# Tuning an antibody against an AraC/XylS-type helix-turn-helix domain

A surface that mixes positive and negative charges poses an awkward chemical problem: a side chain that attracts one neighbor may repel the next, and any polar group that gives up water needs a new partner. The target here, an HTH araC/xylS-type domain-containing protein from Actinomycetes, offered such a surface, with arginine-rich helices beside acidic residues and exposed backbone. The binder was an antibody Fv, made of heavy and light variable domains.

Target sequence: MGHLPARRPAALDRLAERAGLSSRSLARRFTEQLGTSPGKWLLRQRLDAARVMLEQTDLPVETIATRVGLTSAVNLRRRFRAYLGTTPGAYRRTFGQP

Starting antibody: VH: QVQLQESGPGLVAPSQSLSITCTVSGFSLTRYAVNWVRQPPGKGLEWLGMIWRRGTTDYNSALKSRLSISKDNSKSQVFLKMNSLHTDDTARYYCARSDDTGFDYWGQGTTLTVSS VL: DIVLTQSPASLSASVGETVTITCRASGNYEIDIAWYQQKQGKSPQLLVYYTDKLADGVPSRFSGSGSGTQYSLKINSLQPEDFGSYYCQHASTSQPTFGGGTKLEIK

All structures and binding changes were computed, not measured, and reflect how a structure prediction model judged each mutant's interface. Residues are numbered sequentially along each chain, not by an antibody scheme. Each mutant was built from the running best and compared with it, beginning with the starting antibody.

## Mutant 1

Changing heavy tyrosine 32 to histidine and heavy arginine 54 to threonine was expected to hurt greatly. In CDR-H1, Tyr32 had lain against target Arg93 and hydrogen-bonded to it. In CDR-H2, Arg54 had reached the backbone of target Gln56 and rested against Gln97 and Pro98, a span probably beyond threonine. The mutant could not be placed reliably, so its new contacts were unknown.

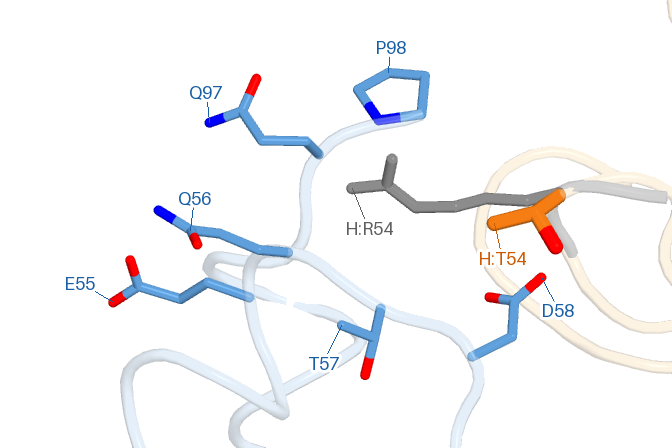
Heavy arginine 54 (gray) to threonine (orange), overlaid on the earlier pose, with target residues including Gln56, Asp58 and Pro98 in blue. Throughout, dashed lines are the polar contacts of just the one model drawn; a bond that most other predictions lack is treated as absent in the text.

## Mutant 2

Heavy tyrosine 32 to methionine, with heavy threonine 56 to asparagine, was predicted to be harmless but no improvement. Met32 still leaned on target Arg93 without the hydrogen bond, suggesting that bond was dispensable. Asn56, like the threonine, only grazed target Asp58. Neither mutation was kept.

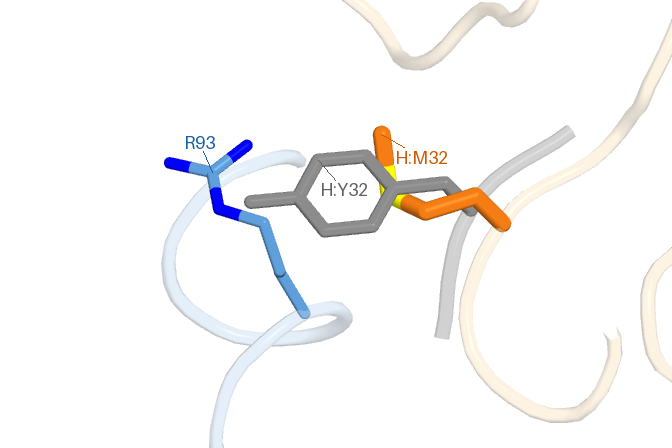
Heavy tyrosine 32 to methionine beside target Arg93.

## Mutant 3

For heavy aspartate 100 to histidine plus light serine 92 to arginine, the predicted effect was strongly negative. Asp100 in CDR-H3 had formed a salt bridge with target Arg77, to which Ser92 in CDR-L3 had hydrogen-bonded. No dependable pose emerged, but removing an acid while adding a positive charge near that arginine was a plausible cause.

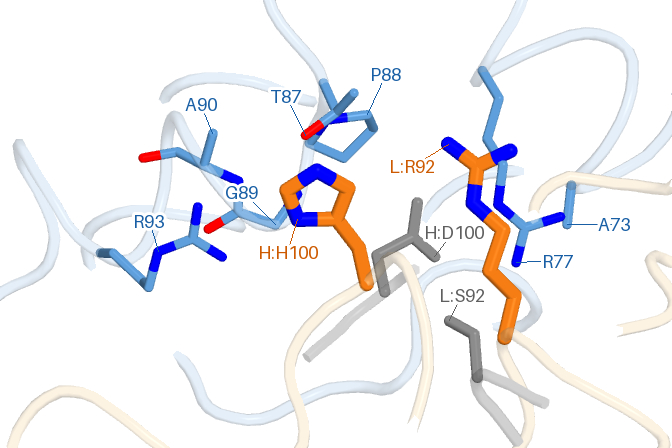
Light serine 92 to arginine and heavy aspartate 100 to histidine, overlaid on the earlier pose near target Arg77 and Gly89.

## Mutant 4

Heavy aspartate 100 to glycine and light threonine 93 to isoleucine were together expected to reduce affinity sharply. Glycine could not supply the salt bridge to target Arg77, and isoleucine lacked the hydroxyl with which threonine could bond to target Glu62. The placement became uncertain, and either loss might have been responsible.

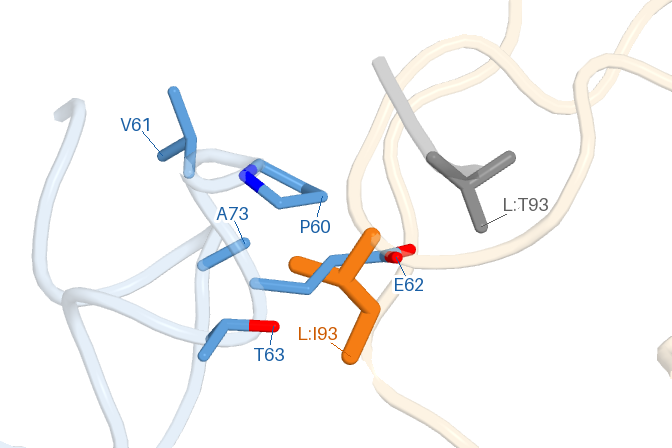
Light threonine 93 to isoleucine, overlaid on the earlier pose near target Pro60, Val61 and Glu62.

## Mutant 5

Replacing heavy tryptophan 52 with arginine and light lysine 53 with arginine was expected to help, and this pair became the running best. Heavy Arg52 covered target Asp58 and Pro60 as tryptophan had, perhaps better suited to an acidic neighbor. Light Arg53 in CDR-L2 now pressed against target Arg81, despite their shared charge.

Nearby, heavy Gly55 gained a backbone hydrogen bond to target Asp58 and heavy Arg54 bonded to the backbone of target Pro98. The losses included heavy Arg53's salt bridge to target Asp58 and light Glu30's bond to target Ser72. The benefit may have come from CDR-H2 resettling, though neither mutation was tested alone.

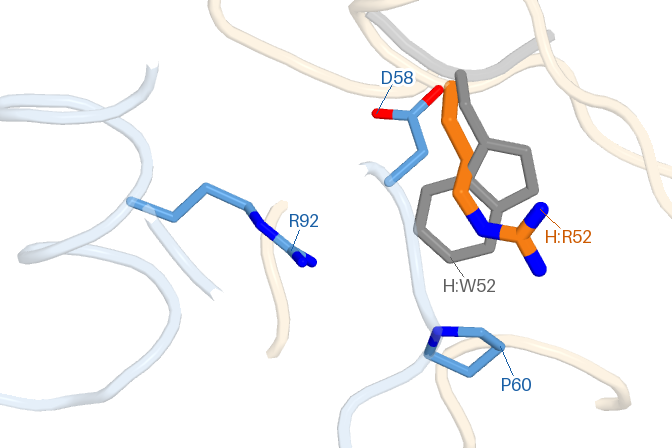
Heavy tryptophan 52 to arginine near target Asp58, Pro60 and Arg92.

## Mutant 6

Heavy arginine 52 to tyrosine, combined with heavy aspartate 99 to alanine, was predicted to be very harmful. Tyrosine took away the positive charge beside target Asp58, while alanine removed CDR-H3's salt bridge to target Arg93. With no trustworthy pose, the two costs could not be separated.

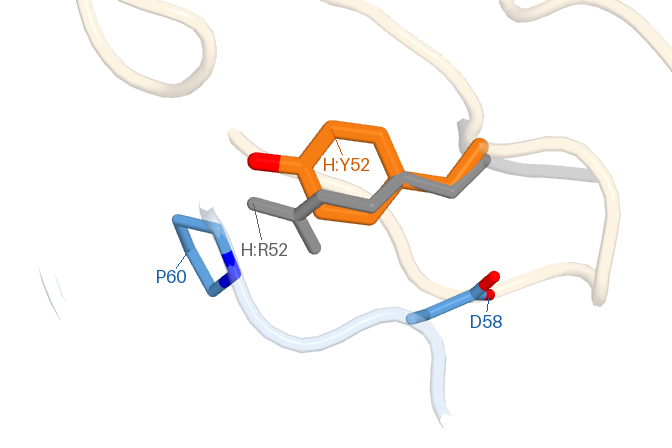
Heavy arginine 52 to tyrosine beside target Asp58 and Pro60.

## Mutant 7

The predicted effect of heavy arginine 53 to lysine and light aspartate 32 to valine was severely negative, leaving the pose unresolved. Arg53 had bonded to the backbone of target Leu54, Thr57 and Gln97, a spread that lysine's single amino group would struggle to match. Valine might have preserved Asp32's contact with target Val74, but not its salt bridge to Arg77.

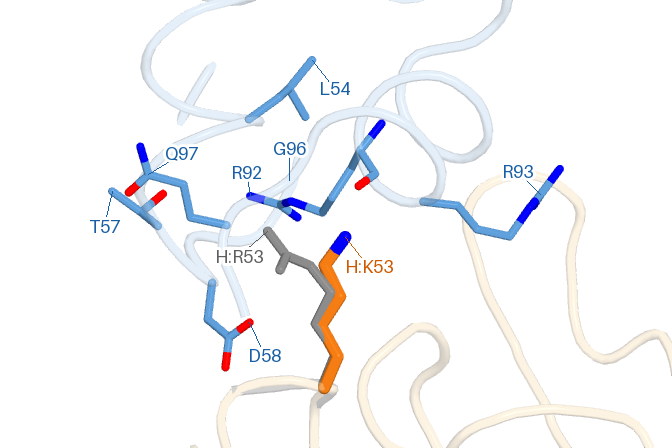
Heavy arginine 53 to lysine, overlaid on the earlier pose near target Leu54, Thr57, Arg92 and Gln97.

## Mutant 8

Mutating heavy arginine 54 to leucine and heavy aspartate 99 to glycine was expected to hurt badly. Leucine's side chain could not donate Arg54's hydrogen bonds to the backbone of target Gln97 and Pro98, and glycine gave up the salt bridge to target Arg93. These polar losses may explain why no convincing complex appeared.

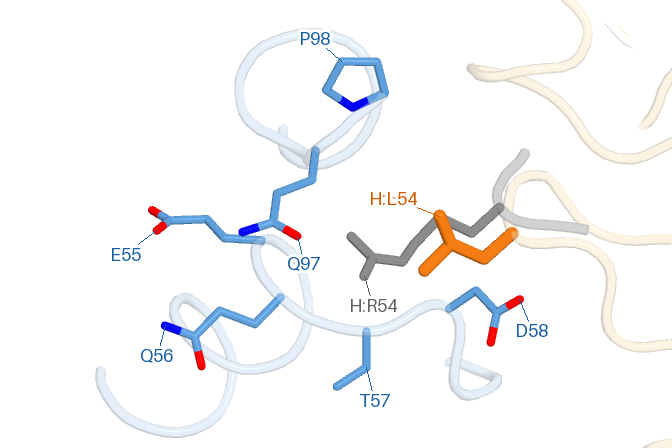
Heavy arginine 54 to leucine near target Asp58, Gln97 and Pro98.

## Mutant 9

Heavy aspartate 99 to glutamate, alongside light serine 92 to arginine, was expected to reduce affinity greatly. Glutamate kept the charge that had paired with target Arg93 but added length. Ser92, by now bonded to target Glu62, gave way to a bulky cation near target Arg77. As in mutant 3, the pose was unreliable, which cast suspicion on light Arg92 without clearing heavy Glu99.

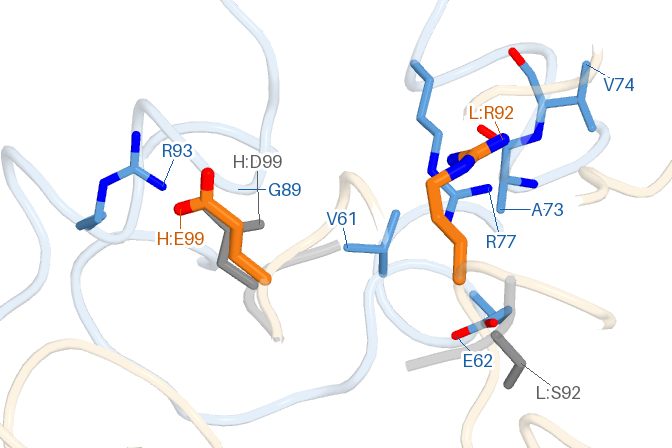
Light serine 92 to arginine and heavy aspartate 99 to glutamate, overlaid on the earlier pose near target Glu62, Arg77 and Arg93.

## Mutant 10

With heavy aspartate 100 to asparagine and light serine 94 to glycine, the predicted effect was strongly negative. Asparagine retained aspartate's shape but not the charge that paired with target Arg77, and glycine removed a side chain touching target Pro60. The placement was again doubtful. Every replacement of Asp100 had dropped its charge and fared badly, implicating the salt bridge, although each had a companion mutation.

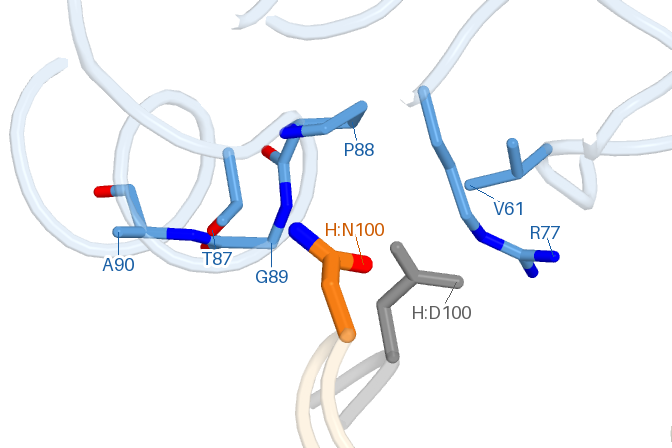
Heavy aspartate 100 to asparagine, overlaid on the earlier pose near target Val61, Arg77 and Gly89.

## Mutant 11

Light glutamate 30 to aspartate and light threonine 93 to glutamate were expected to enhance affinity, and both entered the running best. In CDR-L1, Glu30 had only brushed target Val74 and Arg78, whereas the shorter Asp30 settled against Val74 and hydrogen-bonded to Ser72.

Glu93 lost threonine's side-chain bond to target Glu62 and brought a like charge near it. However, it kept the bonds involving backbone at target Val61 and Glu62, and added close contact with Val61. Light Ser94 also began bonding to target Glu62, and heavy Asp100 to the backbone of target Gly89. These gains apparently outweighed the repulsion.

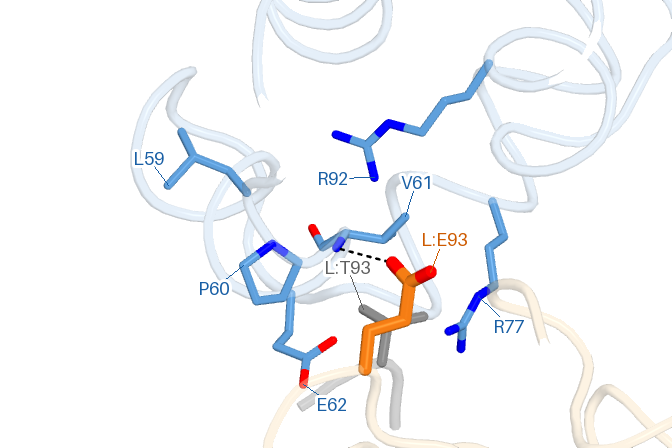
Light threonine 93 to glutamate near target Pro60, Val61 and Glu62.

## Mutant 12

Heavy arginine 54 to histidine, paired with light serine 92 to alanine, was predicted to be harmful. His54 retained hydrogen bonds with target Asp58, Gln97 and Pro98 but no longer reached Gln56 or Thr57. Ala92 lost the bond to target Glu62. Heavy Arg53 regained its salt bridge to target Asp58, seemingly too little to offset these losses and the backbone bonds lost by heavy Thr56 and light Ser94.

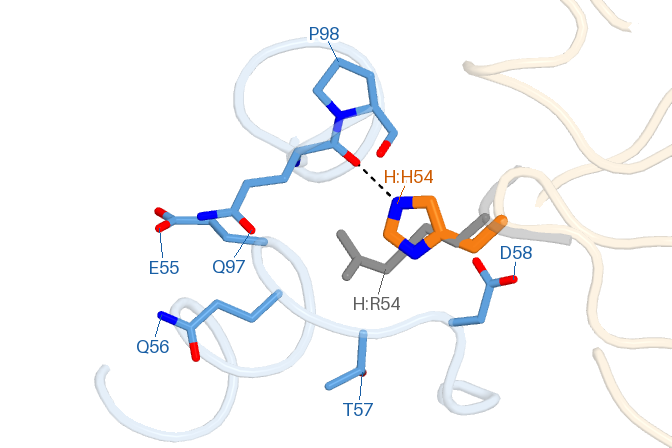
Heavy arginine 54 to histidine near target Gln56, Thr57, Gln97 and Pro98.

## Mutant 13

Changing heavy aspartate 58 to serine and light isoleucine 33 to valine was predicted to be neutral. Neither position touched the target consistently before or after, which fitted the lack of effect. The running best stayed unchanged.

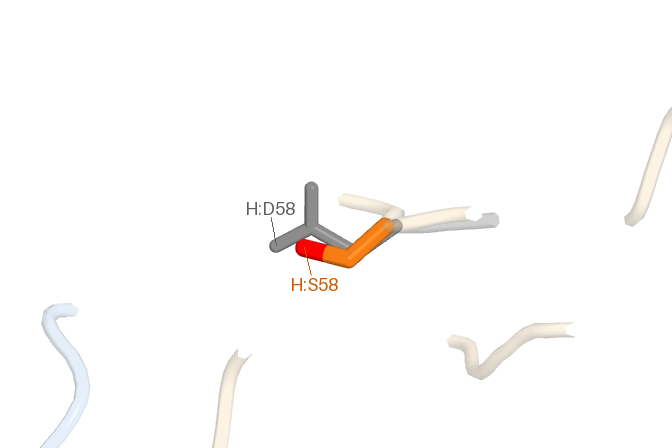
Heavy aspartate 58 to serine, with no target residue close enough to be drawn.

## Mutant 14

Light isoleucine 31 to valine with light aspartate 32 to glutamate was expected to hurt. Position 31 remained at the fringe of target Val74. Glu32 touched target Val74 and Arg77 but lost the salt bridge, and neighboring light Asp30 lost its bond to target Ser72. The extra methylene probably misplaced the carboxylate, suggesting that the right charge also needed the right reach.

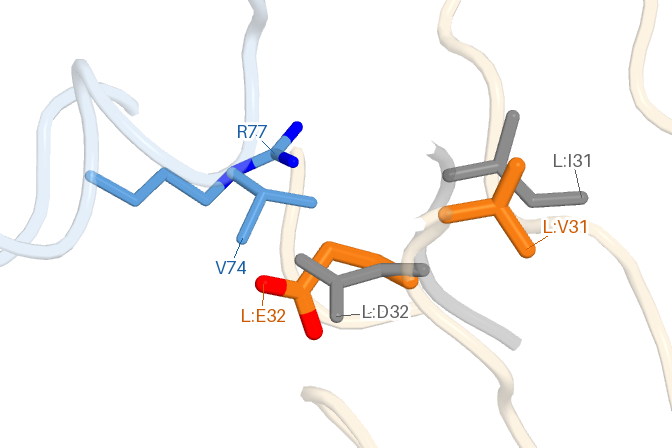
Light aspartate 32 to glutamate and light isoleucine 31 to valine beside target Val74 and Arg77.

## Mutant 15

The predicted effect of heavy arginine 31 to glutamate and light arginine 53 to glutamine was positive, making this the running best. Glu31 stayed against target Arg93, giving up a bond to its backbone but now carrying the opposite charge. Gln53 replaced a like-charge encounter with a hydrogen bond to target Arg81, against which light Tyr50 also settled.

Heavy Arg53 lost its bonds to the backbone of target Leu54 and Gln97. Relief of repulsion at either or both mutated positions probably more than compensated.

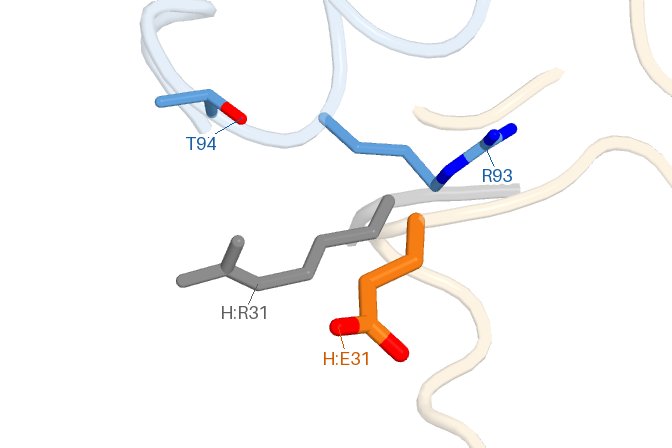
Heavy arginine 31 to glutamate beside target Arg93 and Thr94.

## Mutant 16

Heavy arginine 54 to isoleucine and light threonine 51 to leucine were predicted to be highly harmful, and no credible pose remained. Thr51 had only skimmed target Arg78, whereas Arg54 had bonded to the backbone of target Glu55, Gln56 and Gln97. Isoleucine's inability to replace those bonds was the likelier cause, consistent with the other substitutions there.

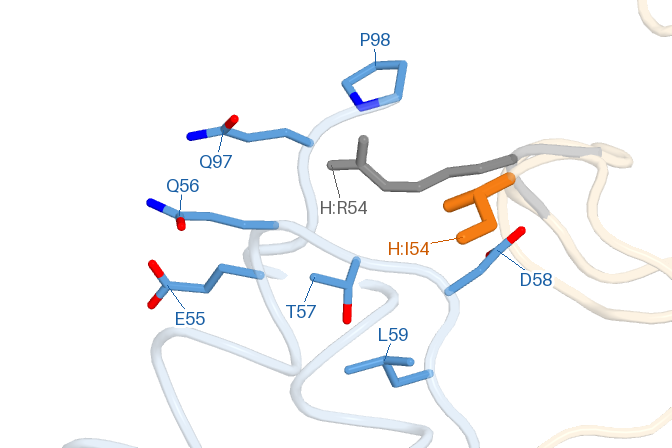
Heavy arginine 54 to isoleucine, overlaid on the earlier pose near target Glu55, Gln56 and Gln97.

## Mutant 17

Heavy arginine 52 to tyrosine, this time with light serine 94 to tyrosine, was expected to reduce affinity substantially. Both rings touched target Pro60, but Tyr52 lost contact with target Asp58 and Tyr94 lost serine's bonds to target Glu62. Heavy Gly55 and Thr56 also lost their backbone bonds to target Asp58, although heavy Arg53 recovered its salt bridge there. Aromatic bulk seemed a poor substitute for this polar network.

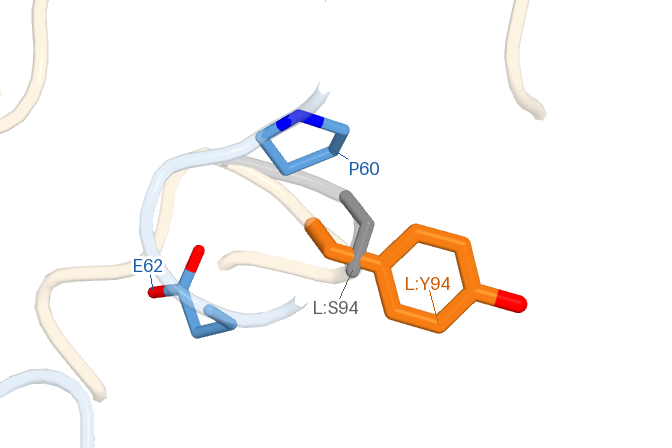
Light serine 94 to tyrosine beside target Pro60 and Glu62.

## Mutant 18

Light tyrosine 50 to asparagine plus light serine 92 to glutamate was expected to hurt severely. Tyr50 had lain across target Arg77, Arg81 and Thr87, while the smaller Asn50 made only glancing contact with Arg77 and Thr87. Glu92 traded a hydrogen bond to target Glu62 for like-charge contact. Lost packing and added repulsion probably both contributed, and light Glu93 and Ser94 lost contacts too.

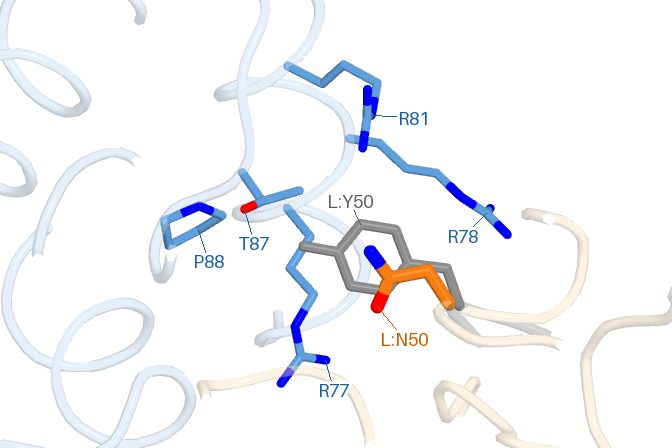
Light tyrosine 50 to asparagine near target Arg77, Arg81 and Thr87.

## What the predictions favor

The best design was mutant 15, carrying heavy Glu31 and Arg52 with light Asp30, Gln53 and Glu93. It was predicted to bind far better than the starting antibody, though its modelled interface was only moderately confident.

Final antibody: VH: QVQLQESGPGLVAPSQSLSITCTVSGFSLTEYAVNWVRQPPGKGLEWLGMIRRRGTTDYNSALKSRLSISKDNSKSQVFLKMNSLHTDDTARYYCARSDDTGFDYWGQGTTLTVSS VL: DIVLTQSPASLSASVGETVTITCRASGNYDIDIAWYQQKQGKSPQLLVYYTDQLADGVPSRFSGSGSGTQYSLKINSLQPEDFGSYYCQHASESQPTFGGGTKLEIK

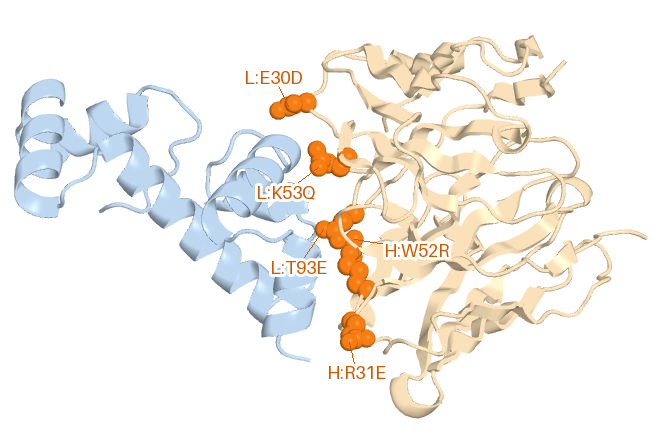
The final complex, with the target in pale blue, the antibody in pale orange and side chains that differ from the start as orange spheres.

Because mutations came in pairs, the preferences at individual positions remained inferences. On the target's basic face, the predictions favored short acids: heavy Asp100 and light Asp32 for Arg77, and heavy Asp99 for Arg93. Around them, they favored light Tyr50's broad ring and, in place of positive charges, heavy Glu31 near target Arg93 and light Gln53 near target Arg81.

Around target Asp58, the preference was for arginines at heavy 52, 53 and 54, the last reaching exposed target backbone. Small hydrogen-bonding side chains suited light 92 and 94 beside target Glu62, and light 30 beside target Ser72. Glutamate was accommodated at light 93, where it lay against target Pro60 and Val61.

The changes to avoid, by these predictions, were neutralizing or lengthening the central aspartates, shortening heavy Arg54, shrinking light Tyr50, and crowding light 92 or 94 with large side chains.